Side-chain changes in an antibody Fv modelled against SpaK

The target was the type III secretion system chaperone SpaK from Pararobbsia.

Target sequence: MHVDVVALLEEGLRMVGRESLISPGLEAHSTIALDFNDSASIMIDQIDGDIWFSATLEITDERWESAALAILECVSEQSEYIASRAPSIFKRPGLVDLYALVSENFLGDAEAFLSALEGFQARVHQLFEVIA

Starting Fv, numbered sequentially along each chain: VH: DVQLQESGPSLVKPSQTLSLTCSVTGDSIKNKLLSWIRKFPGNRLEYMGYVLSIYPEFYNPSLKSRISITRDTSKNQYYLDLNSVTTEDTATYYCANLARGYWGQGTLVTVSA VL: DIVLTQSPATLSVTPGNSVSLSCRASQSVSDSLHWYQQKSHESPRLLIKYATQSLSGIPSRFSGSGSGTDFTLSINSVETEDFGMYFCQQRYDELFTFGGGTKLEIK

In silico complex, binder last:
Amino acid sequence: MHVDVVALLEEGLRMVGRESLISPGLEAHSTIALDFNDSASIMIDQIDGDIWFSATLEITDERWESAALAILECVSEQSEYIASRAPSIFKRPGLVDLYALVSENFLGDAEAFLSALEGFQARVHQLFEVIA
Amino acid sequence: DVQLQESGPSLVKPSQTLSLTCSVTGDSIKNKLLSWIRKFPGNRLEYMGYVLSIYPEFYNPSLKSRISITRDTSKNQYYLDLNSVTTEDTATYYCANLARGYWGQGTLVTVSA
Amino acid sequence: DIVLTQSPATLSVTPGNSVSLSCRASQSVSDSLHWYQQKSHESPRLLIKYATQSLSGIPSRFSGSGSGTDFTLSINSVETEDFGMYFCQQRYDELFTFGGGTKLEIK
Repeated sequence: MHVDVVALLEEGLRMVGRESLISPGLEAHSTIALDFNDSASIMIDQIDGDIWFSATLEITDERWESAALAILECVSEQSEYIASRAPSIFKRPGLVDLYALVSENFLGDAEAFLSALEGFQARVHQLFEVIA
Repeated sequence: DVQLQESGPSLVKPSQTLSLTCSVTGDSIKNKLLSWIRKFPGNRLEYMGYVLSIYPEFYNPSLKSRISITRDTSKNQYYLDLNSVTTEDTATYYCANLARGYWGQGTLVTVSA
Repeated sequence: DIVLTQSPATLSVTPGNSVSLSCRASQSVSDSLHWYQQKSHESPRLLIKYATQSLSGIPSRFSGSGSGTDFTLSINSVETEDFGMYFCQQRYDELFTFGGGTKLEIK
């Protein structure tokens, strides 16, 4: 099924009075970036019909080591909107990436999509606090 | 055929907590937006806040820490708690899914000594 | 807070005539402006969403126009069932606000 991710996002954000987060000129096949004031930007990508949420956070090697258990606890919690139930985490020099494949059940209407997006933002914020 | 129905006391004394229930039939409340709106005497409408699924409620800043909006998916119900009420909280209270255009019939709550 | 100012506060009209109701926002709300009708002892009924969009089940005599800060609800050939209160609401900002209302009454 073709998913119009831009339409889902626009409708969802307008439902809660947050349409100002949307950059003009968005295209469905491009990465969409949403900037939240207290957390890292949320990226939305459509790849071969799949919708991915992602975020990248800064972390020192020292903090990575000292917070390892808390990081594992954060990313091990399950969420219904994630197709694999939990997000994937990738460590790079000075950075950590969080990825989630959005379950098809959350792509059918804007309320469901918004709830998935808010769930991912909450997980990113939780990780941000853990590694701060 | 979705219906929303507010219930709770019609009279509350000042300084007490106003507690209302919004019961939903005809659809599950899972992953649905629910708002509370009140209408004061004199026809002024005020948005009180909403709840969605996982992450948090939005509350009108004028209600600050007095308000709590919660839900119970197993009972298919939403709840409004408004603490420390005064006579200025006398209003008709509505629950609504604004995204889908569903409103409850409203319930009048009078705050009086 | 985004303030919505509705005018006039009361509009007296003879059935069959057409009227326009005004809603002005204190700042731009783009097209995120909605119109409701509320009759005595009823809940609000959505008439127009996003400034201009019609809804199923709403008579075609209701139409909306405007964007930004100035919005109009038009009722062509008012019928006796149309008397009541009319409110505008913005959803551009997360603190949704309503206008003070316009009472449409028989002349």

Nothing was assayed; all structures and effects on binding were computed predictions.

Candidate 1. VH L34W was flagged as probably tighter than the starting design in the prediction. Neither side chain at this CDR-H1 position made steady contact with the target, but VH L52 newly reached target E118. The larger ring may have acted indirectly, by adjusting how the loops sat. This became the working design.

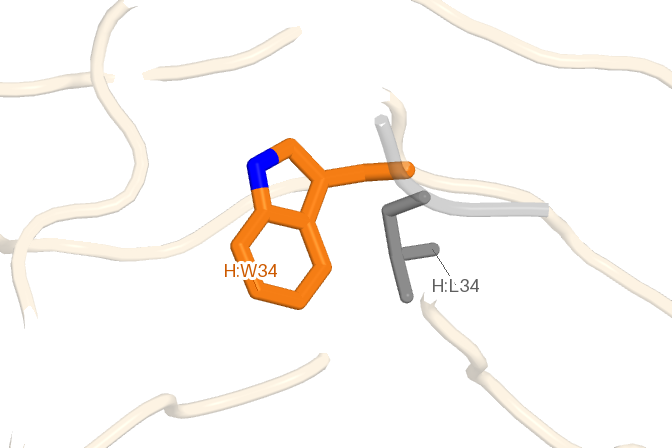
VH L34W, with no target residue near enough to draw; close-ups show old side chains in gray, new ones in orange and target residues in blue. The close-ups each come from a single predicted structure, whose polar contacts are dashed; only those that persist from model to model count as bonds in the text.

Candidate 2. VH L33I, VL Q53E and VL R91G were together annotated as a probable improvement in predicted binding. In CDR-H1, the isoleucine kept the leucine's hydrophobic contacts with target M15 and V16 and its backbone hydrogen bond to target E111, against which it now also rested. VH N31 gained contact with target A112. VL 53 remained off the interface, and VL 91 still only grazed target R14 and G17. No one change could be credited, and all three entered the working design.

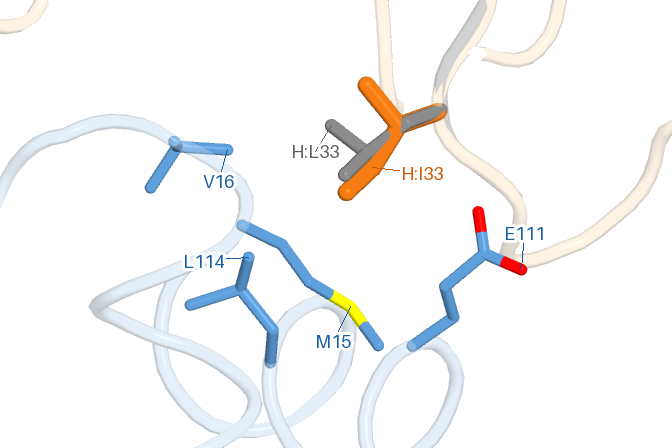
VH L33I with target M15, V16, E111 and L114.

Candidate 3. The VL S30R variant was predicted to bind about as well as the working design. The CDR-L1 serine had only brushed target E19, whereas arginine formed a salt bridge with it. The cost of ordering and desolvating a long charged side chain may have offset the new pairing. The change was not kept.

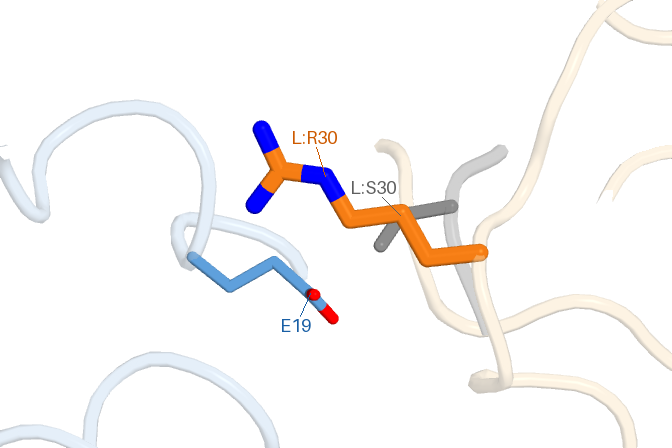
VL S30R with target E19.

Candidate 4. The model indicated that VL S32E greatly weakened the interface. This CDR-L1 serine had hydrogen-bonded to both target R14 and E19. Glutamate formed a salt bridge with R14 but placed a negative charge beside E19, and the contacts of VL Y92 with target E19 and VH N31 with target A112 disappeared. A small neutral hydroxyl apparently suited the space between opposite charges better. Serine was retained.

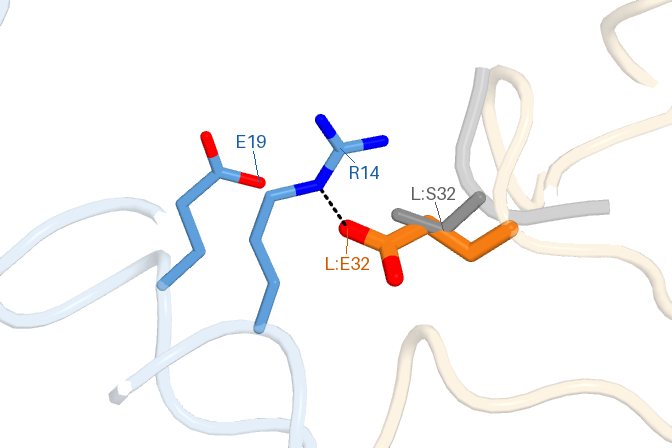
VL S32E with target R14 and E19.

Candidate 5. VL S32L, Y50F and D93W were flagged as probably much looser than the working design, and no reliable binding arrangement was predicted. Leucine could not supply the serine's hydrogen bonds to target R14 and E19. Phenylalanine removed the hydroxyl from a CDR-L2 ring lying against R14, and tryptophan added bulk near target G17. Any of these could have contributed, and none was kept.

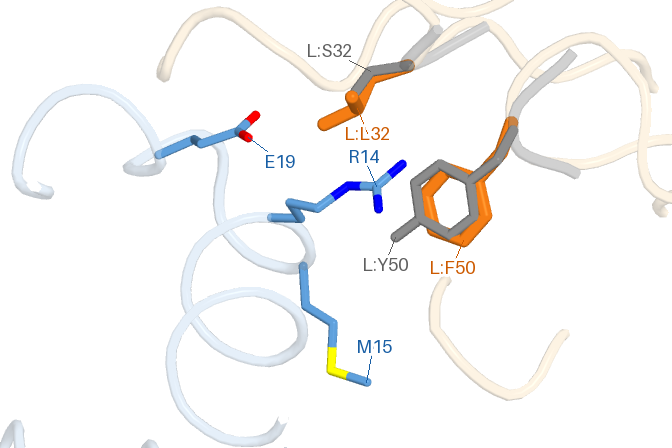
VL S32L and Y50F with target R14, M15 and E19.

Candidate 6. VH N31Y was annotated as probably neutral for predicted binding. The CDR-H1 asparagine had contacted target F106, A112 and S115, hydrogen-bonding to the last. Tyrosine still touched F106 and S115 but gave up A112 and moved its hydrogen bond to target E80. The exchange appeared even, and asparagine stayed.

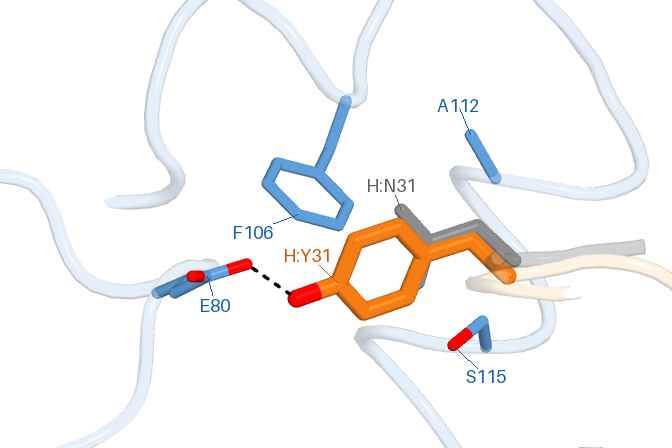
VH N31Y with target E80, F106, A112 and S115.

Candidate 7. The variant carrying VH Y50F, VL Y50D and VL D93N was predicted to bind far worse. VH F50 preserved the contact with target V16, while VL N93 and the backbone of VL Y92 gained hydrogen bonds around target E19 and S20. However, VL D50 did not replace the ring's contact with target R14, VL D31 lost its salt bridge to R14, and VH N31 left target A112. The weakened hold on R14 plausibly outweighed the gains. All three changes were dropped.

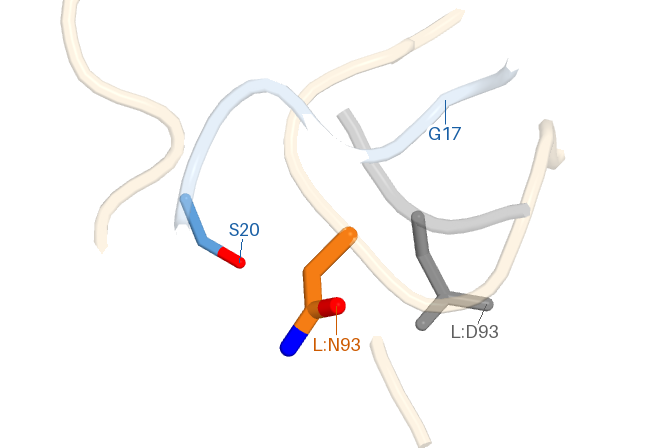
VL D93N with target G17 and S20.

Candidate 8. According to the model, VL S32A, Y50M and Y92H greatly weakened the interface, leaving the placement of the Fv uncertain. The changes removed the hydroxyl linking target R14 and E19 and replaced the tyrosine beside each of them. Their separate effects were unresolved, and the working design stood.

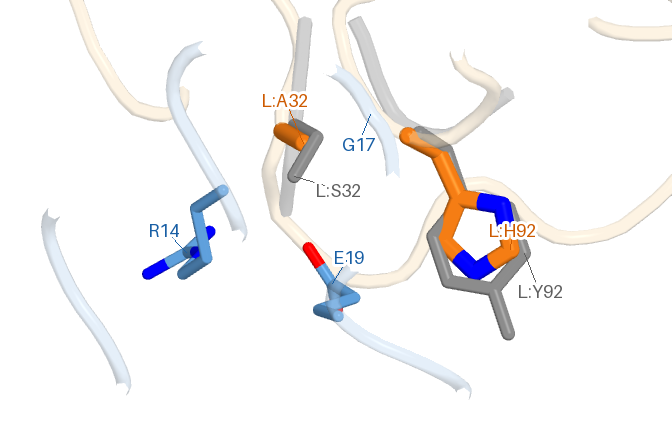
VL Y92H and S32A, overlaid on the earlier design's pose, with target R14, G17 and E19.

Candidate 9. VH L52F was flagged as probably looser in the prediction. Both side chains at this CDR-H2 position lay against target L114, S115 and E118, so the ring found no new partner, while VH N31 lost target A112. The bulkier, rigid ring may have fitted this helical surface less well. Leucine was retained.

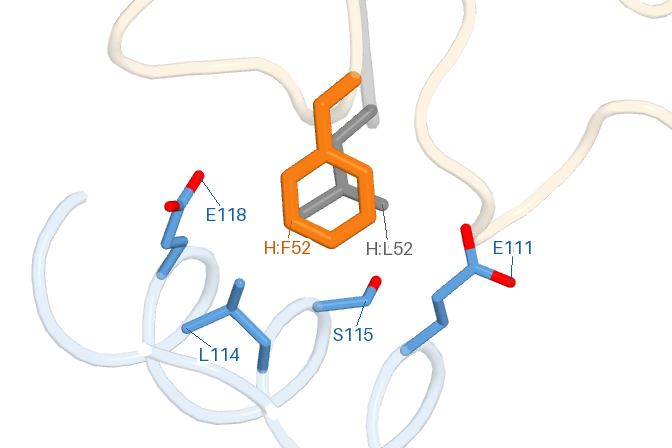
VH L52F with target E111, L114, S115 and E118.

Candidate 10. VH R100H with VL Y92N was annotated as a probable loss of predicted affinity. The CDR-H3 arginine had formed salt bridges with target D109 and E111; the shorter, largely neutral histidine offered only a hydrogen bond to E111. In CDR-L3, asparagine lost the tyrosine's contact with target E19, and VL S32 no longer bonded to E19. A new contact between VL E94 and target R18 apparently did not compensate. Neither change was kept.

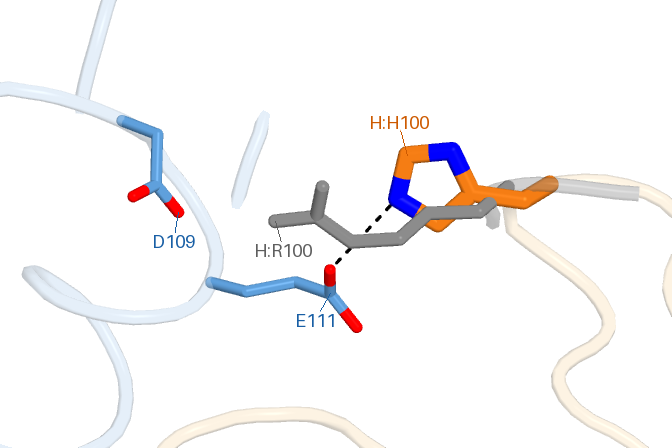
VH R100H with target D109 and E111.

Candidate 11. The VH K30A variant was expected to bind about as well as the working design. Alanine abolished the salt bridge from this CDR-H1 position to E80, in a target loop, and made no steady contact of its own. That ion pair therefore seemed to contribute little. Lysine nevertheless remained.

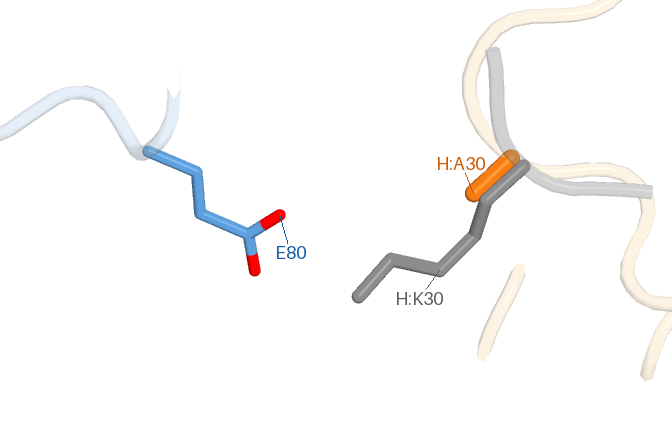
VH K30A with target E80.

Candidate 12. The model suggested that VH N97Y with VL F96L severely weakened the interface, and it gave no dependable complex. The CDR-H3 asparagine had hydrogen-bonded to target E111, and the CDR-L3 phenylalanine had covered target V16. Crowding at the first site or reduced hydrophobic cover at the second could have been responsible. Both changes were discarded.

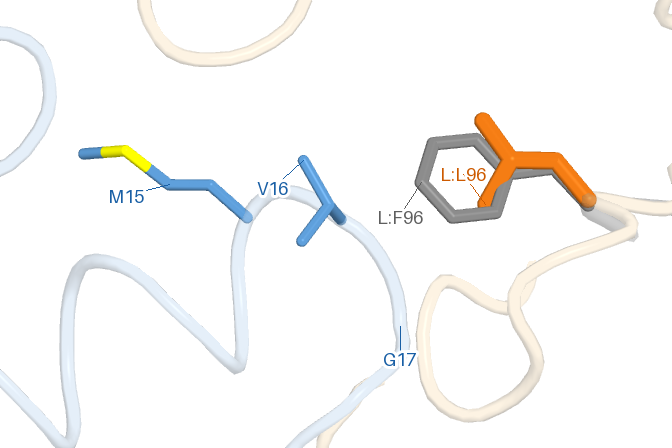
VL F96L, overlaid on the earlier design's pose, with target M15, V16 and G17.

Candidate 13. VH E57Y with VL Y92E was flagged as probably looser by prediction. The CDR-H2 change removed a like charge near target E118 but added no steady contact. VL E92 lost the contact with target E19, as did the hydrogen bond from VL S32. Since the neutral asparagine of candidate 10 was accompanied by the same losses, the missing ring was a likelier cause than charge alone. The working design was unchanged.

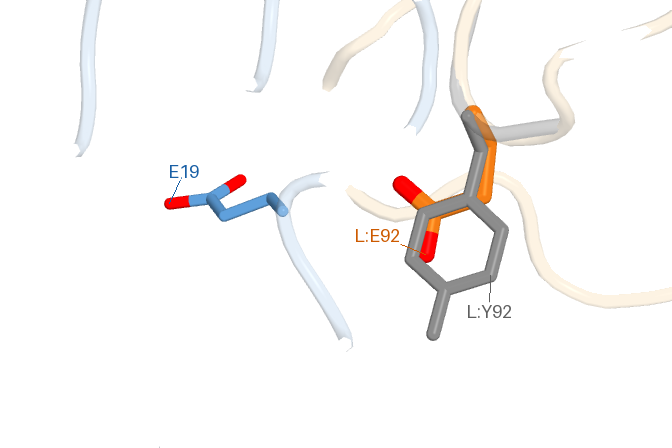
VL Y92E with target E19.

Candidate 14. VH K30N, VH Y50G and VL Y50G were annotated as probably far worse for predicted binding, and the Fv could not be placed with confidence. The glycines stripped away the rings lying against target V16 and R14 and may have made both CDR2 regions more flexible. Given candidate 11, losing the salt bridge to target E80 was the less likely cause. None was carried forward.

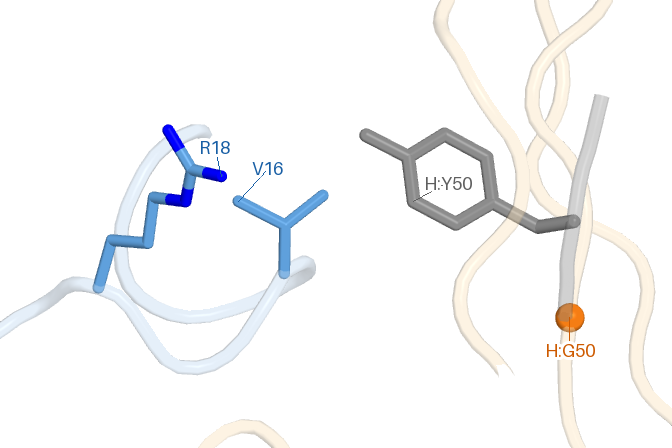
VH Y50G with target V16 and R18.

Candidate 15. The variant combining VL Y92G and F96T was predicted to bind far worse, with no trustworthy binding geometry. CDR-L3 lost both the ring against target E19 and the ring against target V16, surfaces that such small residues presumably could not cover. Both aromatics were retained.

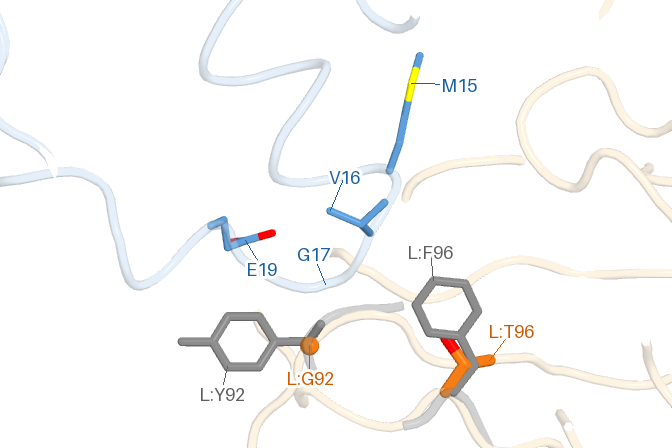
VL F96T and Y92G, overlaid on the earlier design's pose, with target M15, V16, G17 and E19.

Candidate 16. The model indicated that VH E57G, VL D31S and VL G91E weakened the interface. The first removed the like charge near target E118, but the second gave up the CDR-L1 salt bridge to target R14. VL E91 only skimmed target R14, M15 and G17, and VH I33 lost target V16. New contacts from VL S30 to target E19 and VL E94 to target R18 apparently fell short of compensating. The changes were not adopted.

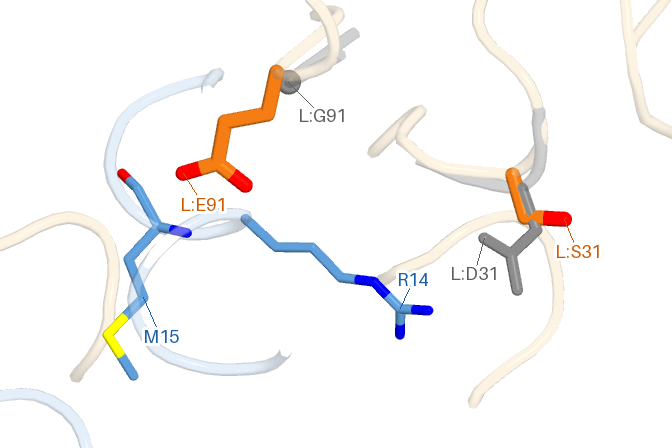
VL G91E and D31S with target R14 and M15.

Candidate 17. VH S53N with VH I54P was flagged as probably tighter in the prediction. Neither original CDR-H2 residue had made steady contact with the target. The longer asparagine hydrogen-bonded to target S115, including its backbone. Proline made no steady contact but may have stiffened the loop in a suitable shape. The two were not tested separately, and both entered the working design.

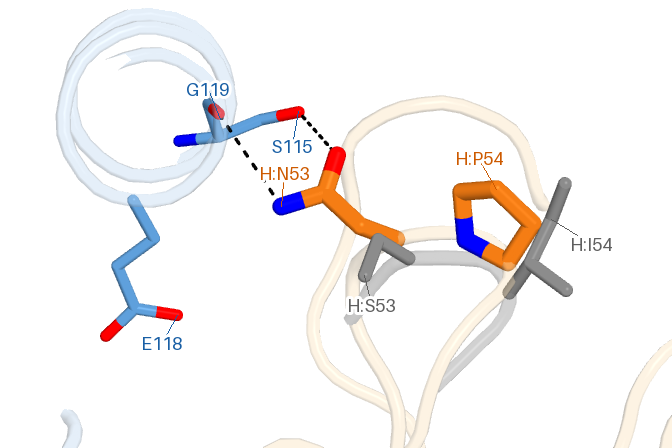
VH S53N and I54P with target S115, E118 and G119.

Candidate 17 was the best design overall, with a confidently modelled interface and far better predicted binding than the start. It carried VH L33I, L34W, S53N and I54P, and VL Q53E and R91G.

Final Fv: VH: DVQLQESGPSLVKPSQTLSLTCSVTGDSIKNKIWSWIRKFPGNRLEYMGYVLNPYPEFYNPSLKSRISITRDTSKNQYYLDLNSVTTEDTATYYCANLARGYWGQGTLVTVSA VL: DIVLTQSPATLSVTPGNSVSLSCRASQSVSDSLHWYQQKSHESPRLLIKYATESLSGIPSRFSGSGSGTDFTLSINSVETEDFGMYFCQQGYDELFTFGGGTKLEIK

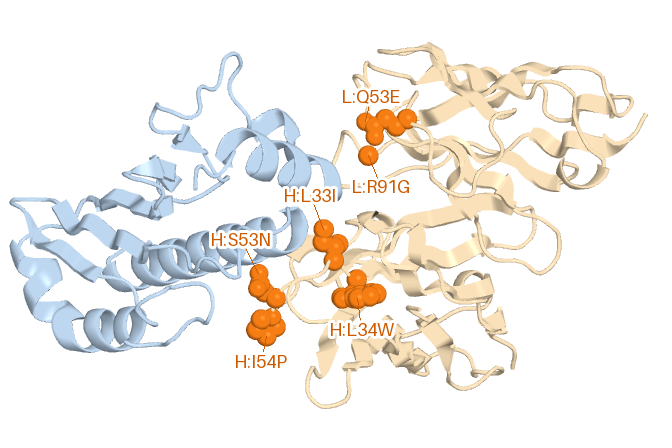
The final complex, with the target in pale blue, the Fv in pale orange and side chains that differ from the start as orange spheres.

The predictions favored hydrophobic cover for target M15 and V16, supplied by VH I33, Y50 and A99 and VL F96. At target R14 and E19, they favored a small neutral hydrogen-bonding residue at VL 32, supported by VL Y50, Y92 and D31. Target D109 and E111 were matched by the positive charge of VH R100, with VH N97 bonding to E111. Along target L114 to A122, they favored leucine at VH 52 and an asparagine-proline pair at VH 53 and 54, while VH Y55 reached target E118 and A122. Tryptophan was preferred at VH 34 despite lacking steady target contact. Many of these preferences were inferred from combined changes.

The predictions argued against an acid at VL 32, phenylalanine at VH 52, and combinations that removed interface aromatics, VH R100 or VL D31. Salt bridges from VH 30 or VL 30 made little predicted difference.